Scientist: The target is a tRNA-binding protein from Bacteroidota, possibly just one domain of it, and the design is a 79-residue minibinder.

Target sequence: MILDNLFKSFRDLDIRVGTVIDAEFLKKAIKPSYKLKIDFGIIGVLKSSAQITKLYDAEKLVGTQVIAVVNFPKKQVANVMSECLVLGIVNDDEVILLRPDFEVKNGLKIS

Starting binder: NLPSDKDMEALAVVIEEVVDNAKTQAERAAILAKHGYTLEKEEQDKDGNPTLTIAVSKKGFRFAVELDKKGGYEIDALN

Backbone model:
């Protein structure tokens, strides 16, 4: 059934919480972006290219938790192999990050 | 035949040289050829930014590379 296919598609996404441990401006990205390193606990540290420079200072991102999809094919954005997709609410050119309501252990799954 | 992560990273190093040193299709093609890549096609988007189709000899895959005027780039694999 169509609804069963949607639930399967959602279940197949591997969505995790992680903590940003490094953030720096990605000079050669076509759209203004940060290169992030994100600690996902038992999954490890993954890199991401995220278009979140308008609302967020790189320095203030370090130590904060984010939500990301960790099982998409990797993508080369400038000189960074982006290994996960950080999730946010897109409002024009602003991207507002999704975060857990409470601090949680890195690597826990969203379902 | 899909490119590996290392195939993508290797091309990214060459594209860095392209964006830093080439301004014309001929110059881009020359740098690519020096490193074993073939510029199969170059088109322009509506803003005049180049979009490159790049092949690797004897491999079954190609790359699409977007450039902008400020030296930015992005690489995607093609089937």

What is the site like?

Colleague: It comprises target strand residues K75, Q76, V77 and M81, and loop residues K28, A29, I30, K74, A78 and N79. Every structure and outcome here is computed, and none rests on a binding measurement.

The binder's fourth strand makes backbone hydrogen bonds with the target through Y73 and I75, while its first helix lies alongside. Acidic side chains from both form salt bridges with the target's lysines.

Scientist: Each variant builds on the incumbent, the best design so far, and is compared with it. Where does D68Y with Y73Q fall: stronger binder, weaker binder or no change?

Colleague: A much weaker binder, as predicted. Binder D68, in the third strand, rests against target I30. Binder Y73 lies against target K28 and A78 and hydrogen-bonds to the backbone of A78 and N79. Glutamine lacks that broad ring, and tyrosine adds bulk at 68. Either could hurt, but the variant has no reliable docking to inspect.

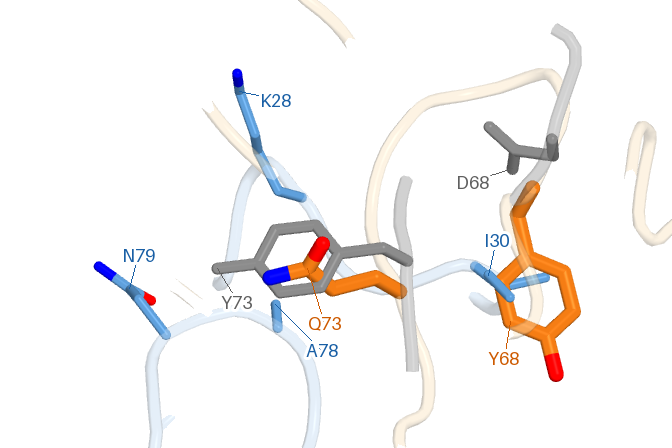
Y73Q and D68Y laid onto the earlier pose near target K28, I30, A78 and N79, with old side chains gray, new ones orange and target residues blue. Throughout, dashed lines are the polar contacts of just the one model drawn; only those that persist from model to model count as bonds in the text.

Scientist: Do D20E, D68I and Y73F strengthen or weaken the complex?

Colleague: They are predicted to weaken it. Binder D20, on the first helix, bridges to target K28, and glutamate lengthens its reach. Position 68 turns hydrophobic, and 73 keeps its ring but loses its hydroxyl. With the binder's placement uncertain, I can't separate these effects.

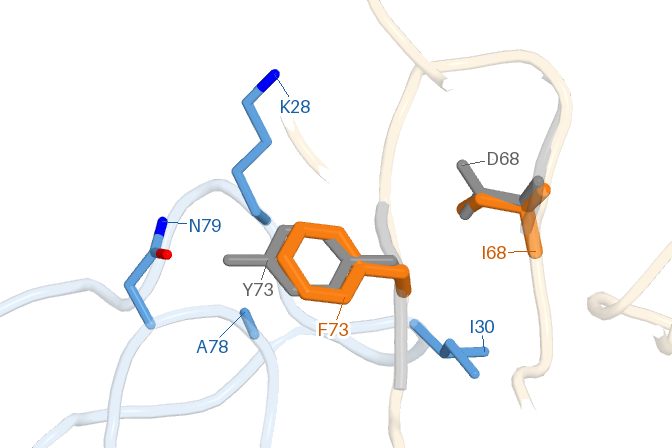
Y73F and D68I with target K28, I30, A78 and N79.

Scientist: Would M8S with E66F strengthen the binder's grip?

Colleague: Yes, predicted binding improves. On the first helix, binder M8 touches target Q76 and M81, while the smaller serine keeps only Q76. In the third strand, binder residue 66 just grazes target I30 before and after. These contacts don't explain the gain, and neither swap can claim it alone. Both carry forward into the new incumbent.

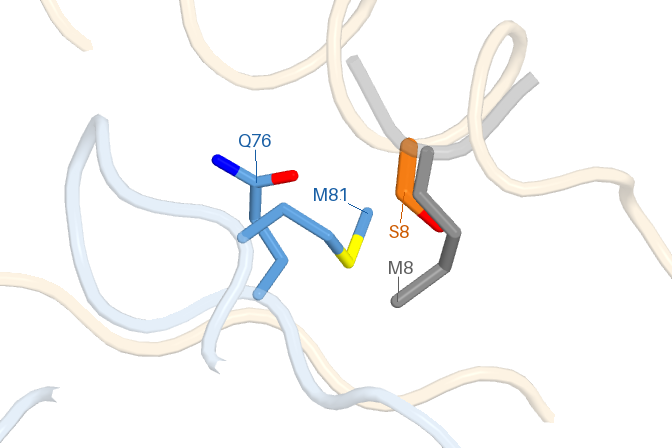
M8S with target Q76 and M81.

Scientist: How would you classify A12H, F66L and E74L: stronger, weaker or unchanged?

Colleague: Weaker, by prediction. Histidine at 12, on the first helix, extends alanine's contact with target Q76 to A78 and N79. Leucine at 66 still only brushes target I30. Leucine at 74, in the fourth strand, touches target K75 and V77 but cannot keep the K75 salt bridge, and binder S8 loses target Q76. The added contact may not repay the lost charge pair.

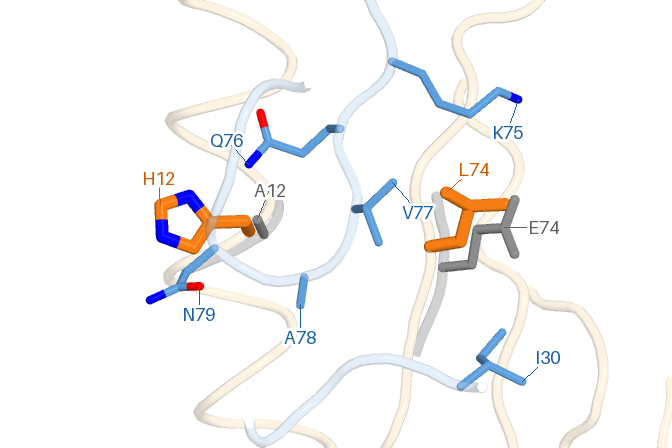
E74L and A12H with target K75, Q76, V77, A78 and N79.

Scientist: Is the complex strengthened or weakened by D5E and E16L?

Colleague: Greatly weakened in the prediction, with no dependable binding arrangement. Both sit on the first helix. Binder D5 nestles against target K74 and M81 and bridges to K74, a fit that a longer acid might disturb. Binder E16 only skims target K28 and N79 in this incumbent, but leucine removes a negative charge near that lysine.

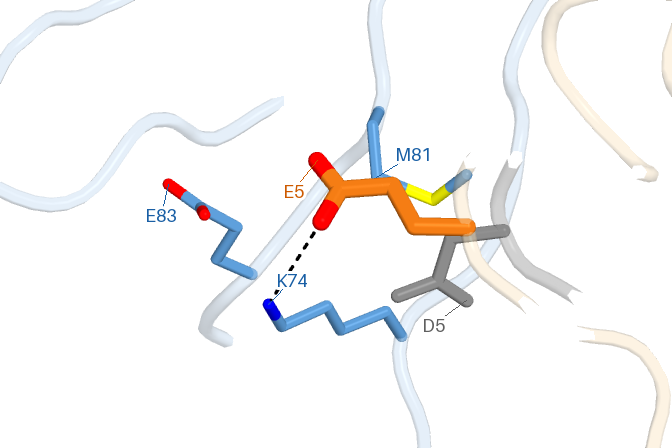
D5E with target K74, M81 and E83.

Scientist: Would D20A, Y73I and E74P tighten the grip?

Colleague: No, the predicted grip is far weaker and the docking unresolved. The swaps remove the acids that pair with target K28 and K75, along with the ring against target A78. Proline also lacks a backbone NH and suits strands poorly, so it may distort the binder's pairing edge.

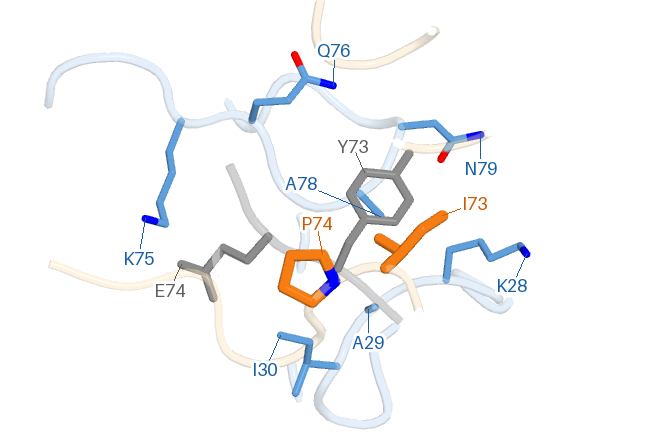
Y73I and E74P laid onto the earlier pose near target K28, K75, A78 and N79.

Scientist: Stronger, weaker or no change for E16R with E74D?

Colleague: Much weaker, the prediction says. Arginine puts a positive charge near target K28, where repulsion is plausible. Aspartate keeps the charge at binder position 74 but has less reach toward target K75. Both explanations are inferences, since no trustworthy complex emerges.

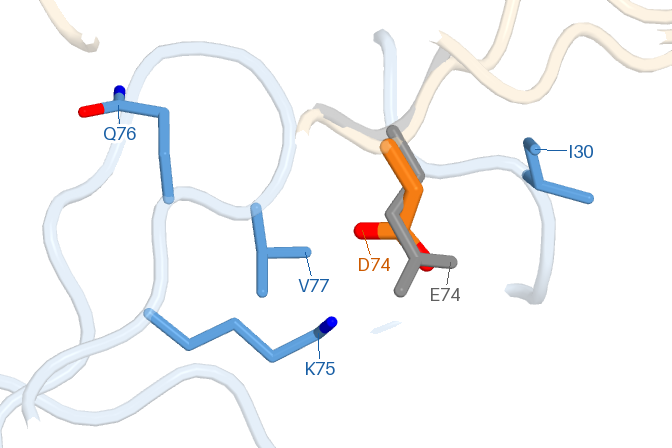
E74D laid onto the earlier pose near target I30, K75, Q76 and V77.

Scientist: What do D5E, E9Q and G72L do to the complex?

Colleague: They weaken it sharply in the prediction, leaving its geometry uncertain. Besides lengthening the acid that pairs with target K74, they neutralize binder E9, a first-helix residue lightly touching target Q76 and M81. Binder G72, in the fourth strand, grazes target K28, A29 and I30, where leucine might not fit.

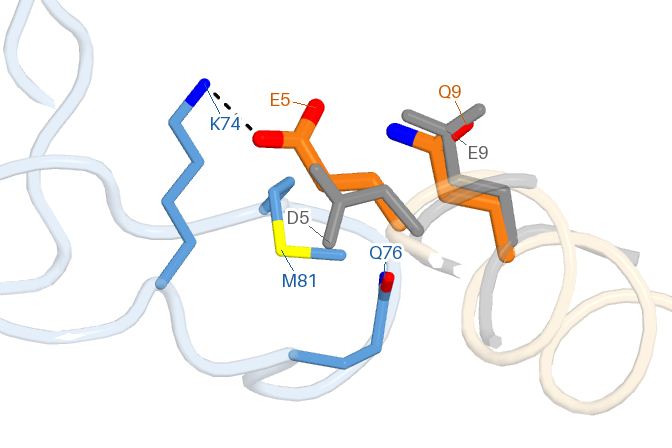
D5E and E9Q with target K74, Q76 and M81.

Scientist: Would the binder hold on more firmly with E9Q and E16I?

Colleague: No, its predicted hold is much weaker, with no settled placement. Both glutamates make only slight contact in the incumbent, so lost contacts explain little. Removing two negative charges may reduce attraction to this lysine-rich site, and branched isoleucine suits a helix less well.

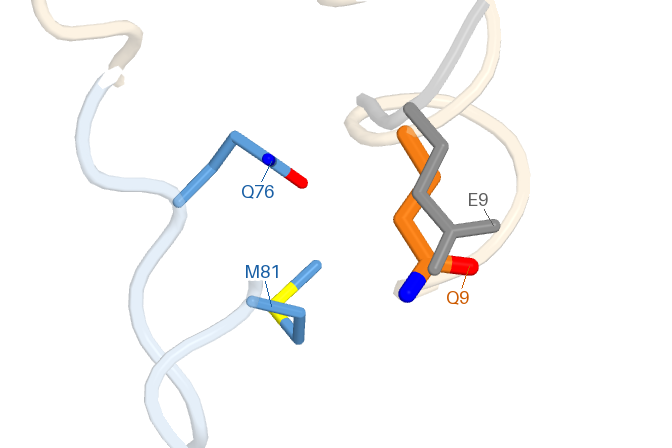
E9Q with target Q76 and M81.

Scientist: Which bin takes D5S with S8L: stronger, weaker or unchanged?

Colleague: The weaker bin, as modelled. Serine at 5 loses the salt bridge and hardly reaches target K74 or M81. Leucine at 8 contacts target M81 instead of Q76. Binder E16 gains a bridge to target K28, but apparently that doesn't compensate.

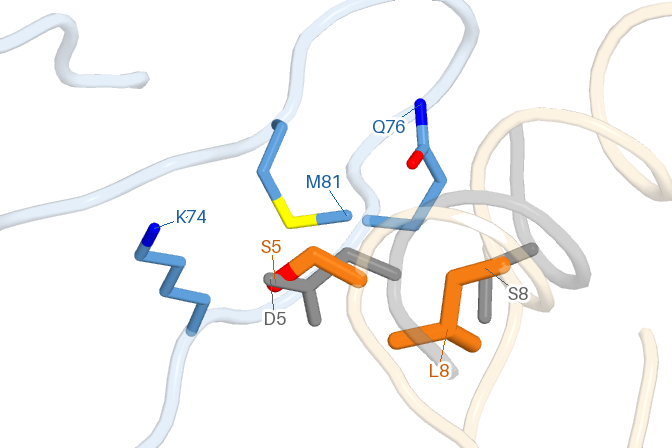
S8L and D5S with target K74, Q76 and M81.

Scientist: Does D5L with E9V strengthen or weaken the complex?

Colleague: It weakens the predicted complex. Leucine at 5 keeps contact with target M81 but gives up K74. Valine at 9 remains marginal to target Q76 and M81, and binder S8 loses Q76. Hydrophobic contact seems a poor substitute for the aspartate's charge pair, though two acids disappear together.

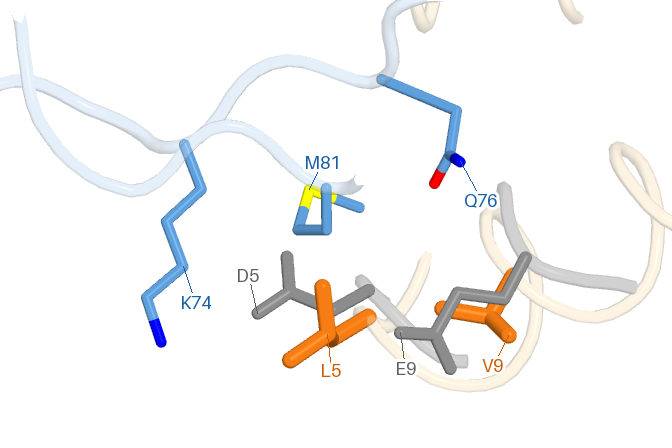
D5L and E9V with target K74, Q76 and M81.

Scientist: Would Y73T and D76T improve the grip?

Colleague: No, predicted binding falls steeply and the docking becomes unreliable. Threonine generally suits strands, but at 73 it is too short to replace tyrosine's ring against target K28 and A78. At binder position 76, also in the fourth strand, it removes an acid that bridges to target K75.

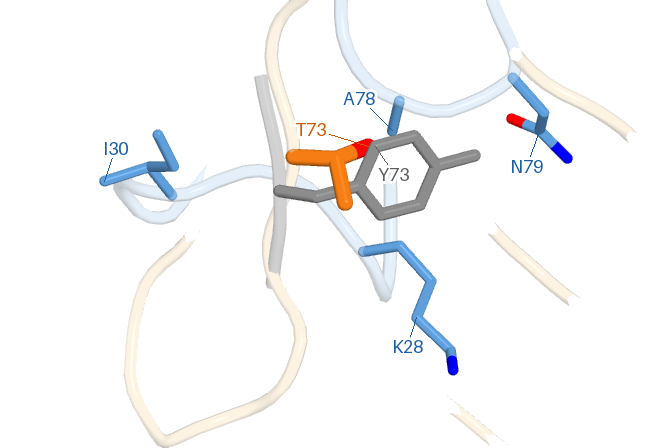
Y73T with target K28, I30, A78 and N79.

Scientist: Sort E16R with E74M: stronger, weaker or no change?

Colleague: Far weaker by prediction, without a credible bound position. Methionine has roughly glutamate's reach but no charge to offer target K75. Arginine again brings positive charge near target K28. Both E16R variants also alter binder E74, so neither isolates the arginine.

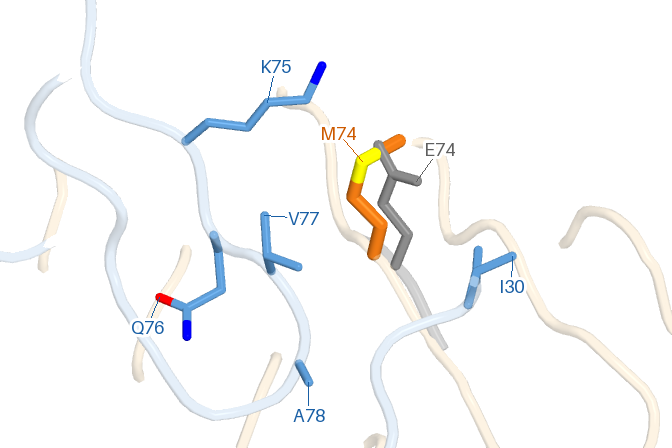
E74M with target I30, K75, Q76, V77 and A78.

Scientist: Do Q25E and D68S strengthen or weaken the complex?

Colleague: They strengthen it greatly in the prediction, and both enter the incumbent. Binder residue 25, on the second helix, makes no lasting target contact in either form. Serine at 68 touches target I30, as aspartate does. A small neutral group may sit more comfortably against that hydrophobic side chain, but the contacts don't establish which swap matters.

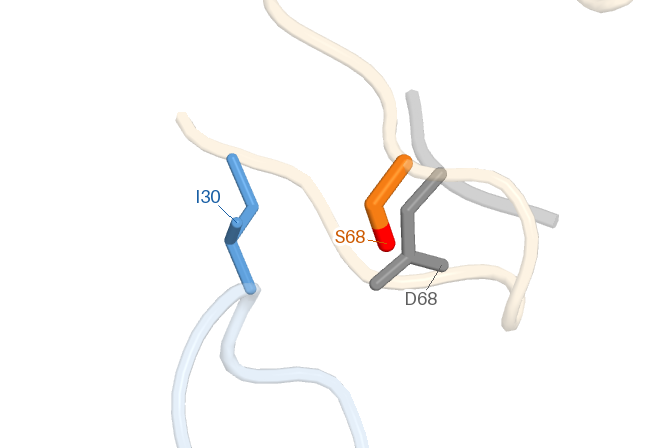
D68S with target I30.

Scientist: Would P3A, K6E and F61H strengthen the grip?

Colleague: Yes, predicted binding strengthens, and all three are kept. They lie in a binder loop, the first helix and the third strand, respectively, and none consistently touches the target before or after. K6E makes the binder more negative, which might suit the target's lysines, but direct contacts offer no explanation.

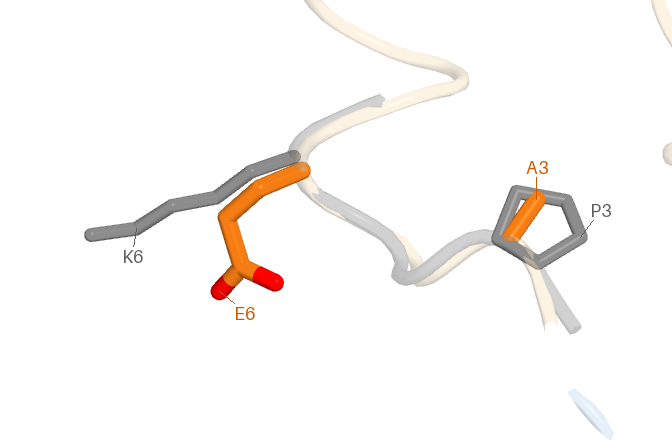
P3A and K6E, with no target residue close enough to be drawn.

Scientist: Where do V19Y, G71Q and Y73A belong: stronger, weaker or unchanged?

Colleague: Much weaker, as computed, with no convincing docking. All three binder positions border target K28: V19 presses against it from the first helix, G71 brushes it from the fourth strand, and Y73 lies along it. Enlarging the first two may crowd the lysine, while alanine strips away the ring.

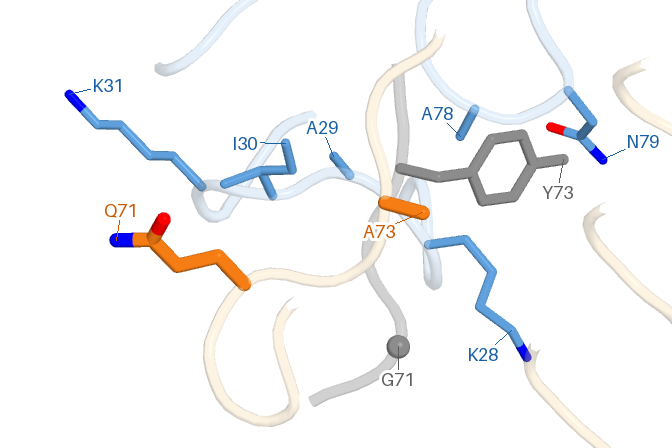
Y73A and G71Q laid onto the earlier pose near target K28, I30, A78 and N79.

Scientist: Is the complex stronger or weaker with Y73F and D76N?

Colleague: Far weaker in the prediction. Phenylalanine preserves the backbone hydrogen bonds and close contact with target K28 and A78, but loses the hydrogen bond to target N79's backbone. Asparagine scarcely touches target K75, losing that salt bridge.

Elsewhere, binder D5 and E16 lose their bridges to target K74 and K28, although binder S8 gains contact with target Q76 and E16 hydrogen-bonds to target N79. Keeping the shapes without the hydroxyl and charge appears insufficient.

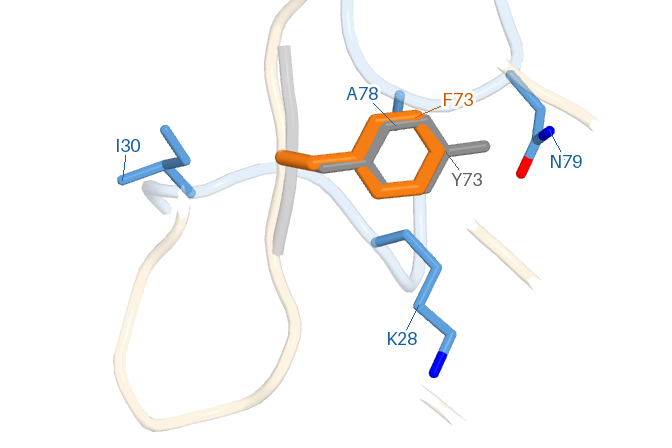
Y73F with target K28, I30, A78 and N79.

Scientist: Would S8M with E74V give a firmer grip?

Colleague: No, a much weaker one is predicted. Restored methionine at 8 settles against target M81, which serine only grazes. Valine at 74 keeps the incumbent's contacts with target I30 and V77 but loses the K75 bridge. Binder D5 also loses close contact with target K74, and binder E9 loses target M81 and a backbone hydrogen bond to Q76. The helix may have shifted.

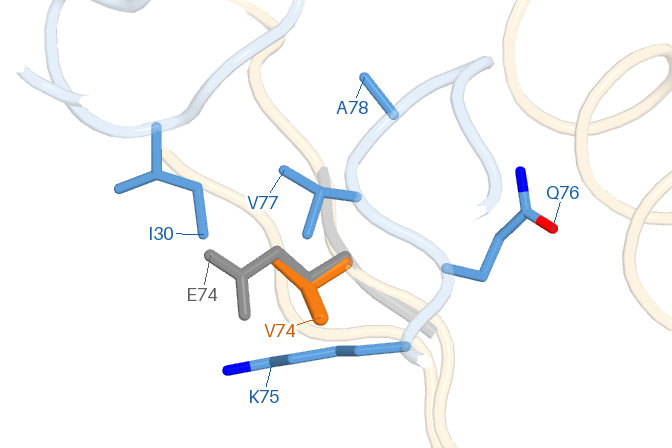
E74V with target I30, K75, Q76, V77 and A78.

Scientist: Stronger, weaker or no change for A12F, Y73V and I75V?

Colleague: Far weaker, by prediction, with the placement unresolved. Binder A12 and I75 both touch target Q76, and I75 also pairs with its backbone. Phenylalanine may crowd that spot, while the valines shrink the fourth strand's contact surface and remove the tyrosine's hydroxyl.

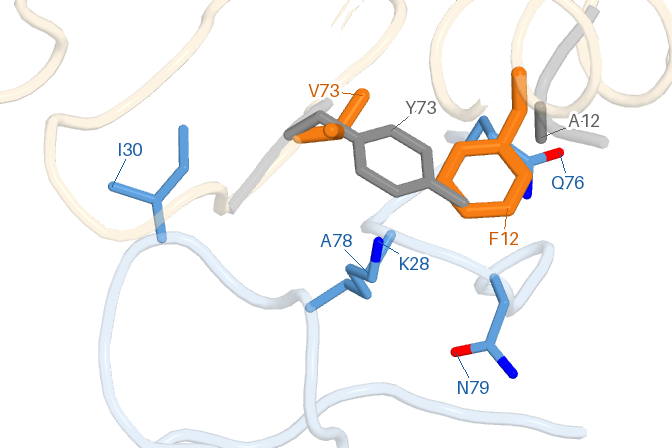
Y73V and A12F with target K28, I30, Q76, A78 and N79.

Scientist: Which design comes out best overall?

Colleague: The one carrying P3A, K6E, M8S, Q25E, F61H, E66F and D68S. It is predicted to bind far better than the start, with a confidently modelled interface.

Final binder: NLASDEDSEALAVVIEEVVDNAKTEAERAAILAKHGYTLEKEEQDKDGNPTLTIAVSKKGHRFAVFLSKKGGYEIDALN

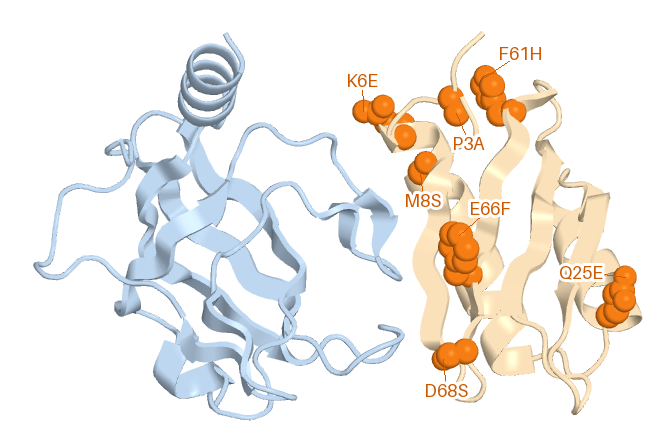
The whole final complex, with the target pale blue, the binder pale orange and side chains that differ from the start as orange spheres.

Scientist: What does this target want from a binder?

Colleague: The predictions favor a strand that pairs with the target's backbone, using binder Y73 at target K28 and A78, and binder I75 at target Q76. Tyrosine at 73 supplies both a ring and a hydrogen bond to target N79's backbone.

They also favor acids facing the lysines: binder D5 for target K74, E16 and D20 for target K28, and E74 and D76 for target K75. On the helix, binder E9 meets target Q76 and M81, A12 meets Q76, and V19 meets K28. The best design has small serines at binder positions 8 and 68, near target Q76 and I30.

The predictions discourage replacing Y73, trading those acids for hydrophobic or positive side chains, changing the length of D5 or E74, and adding bulk at binder positions 12, 68, 71 or 72. Every variant combines swaps, so these preferences are inferred from patterns rather than from any swap alone.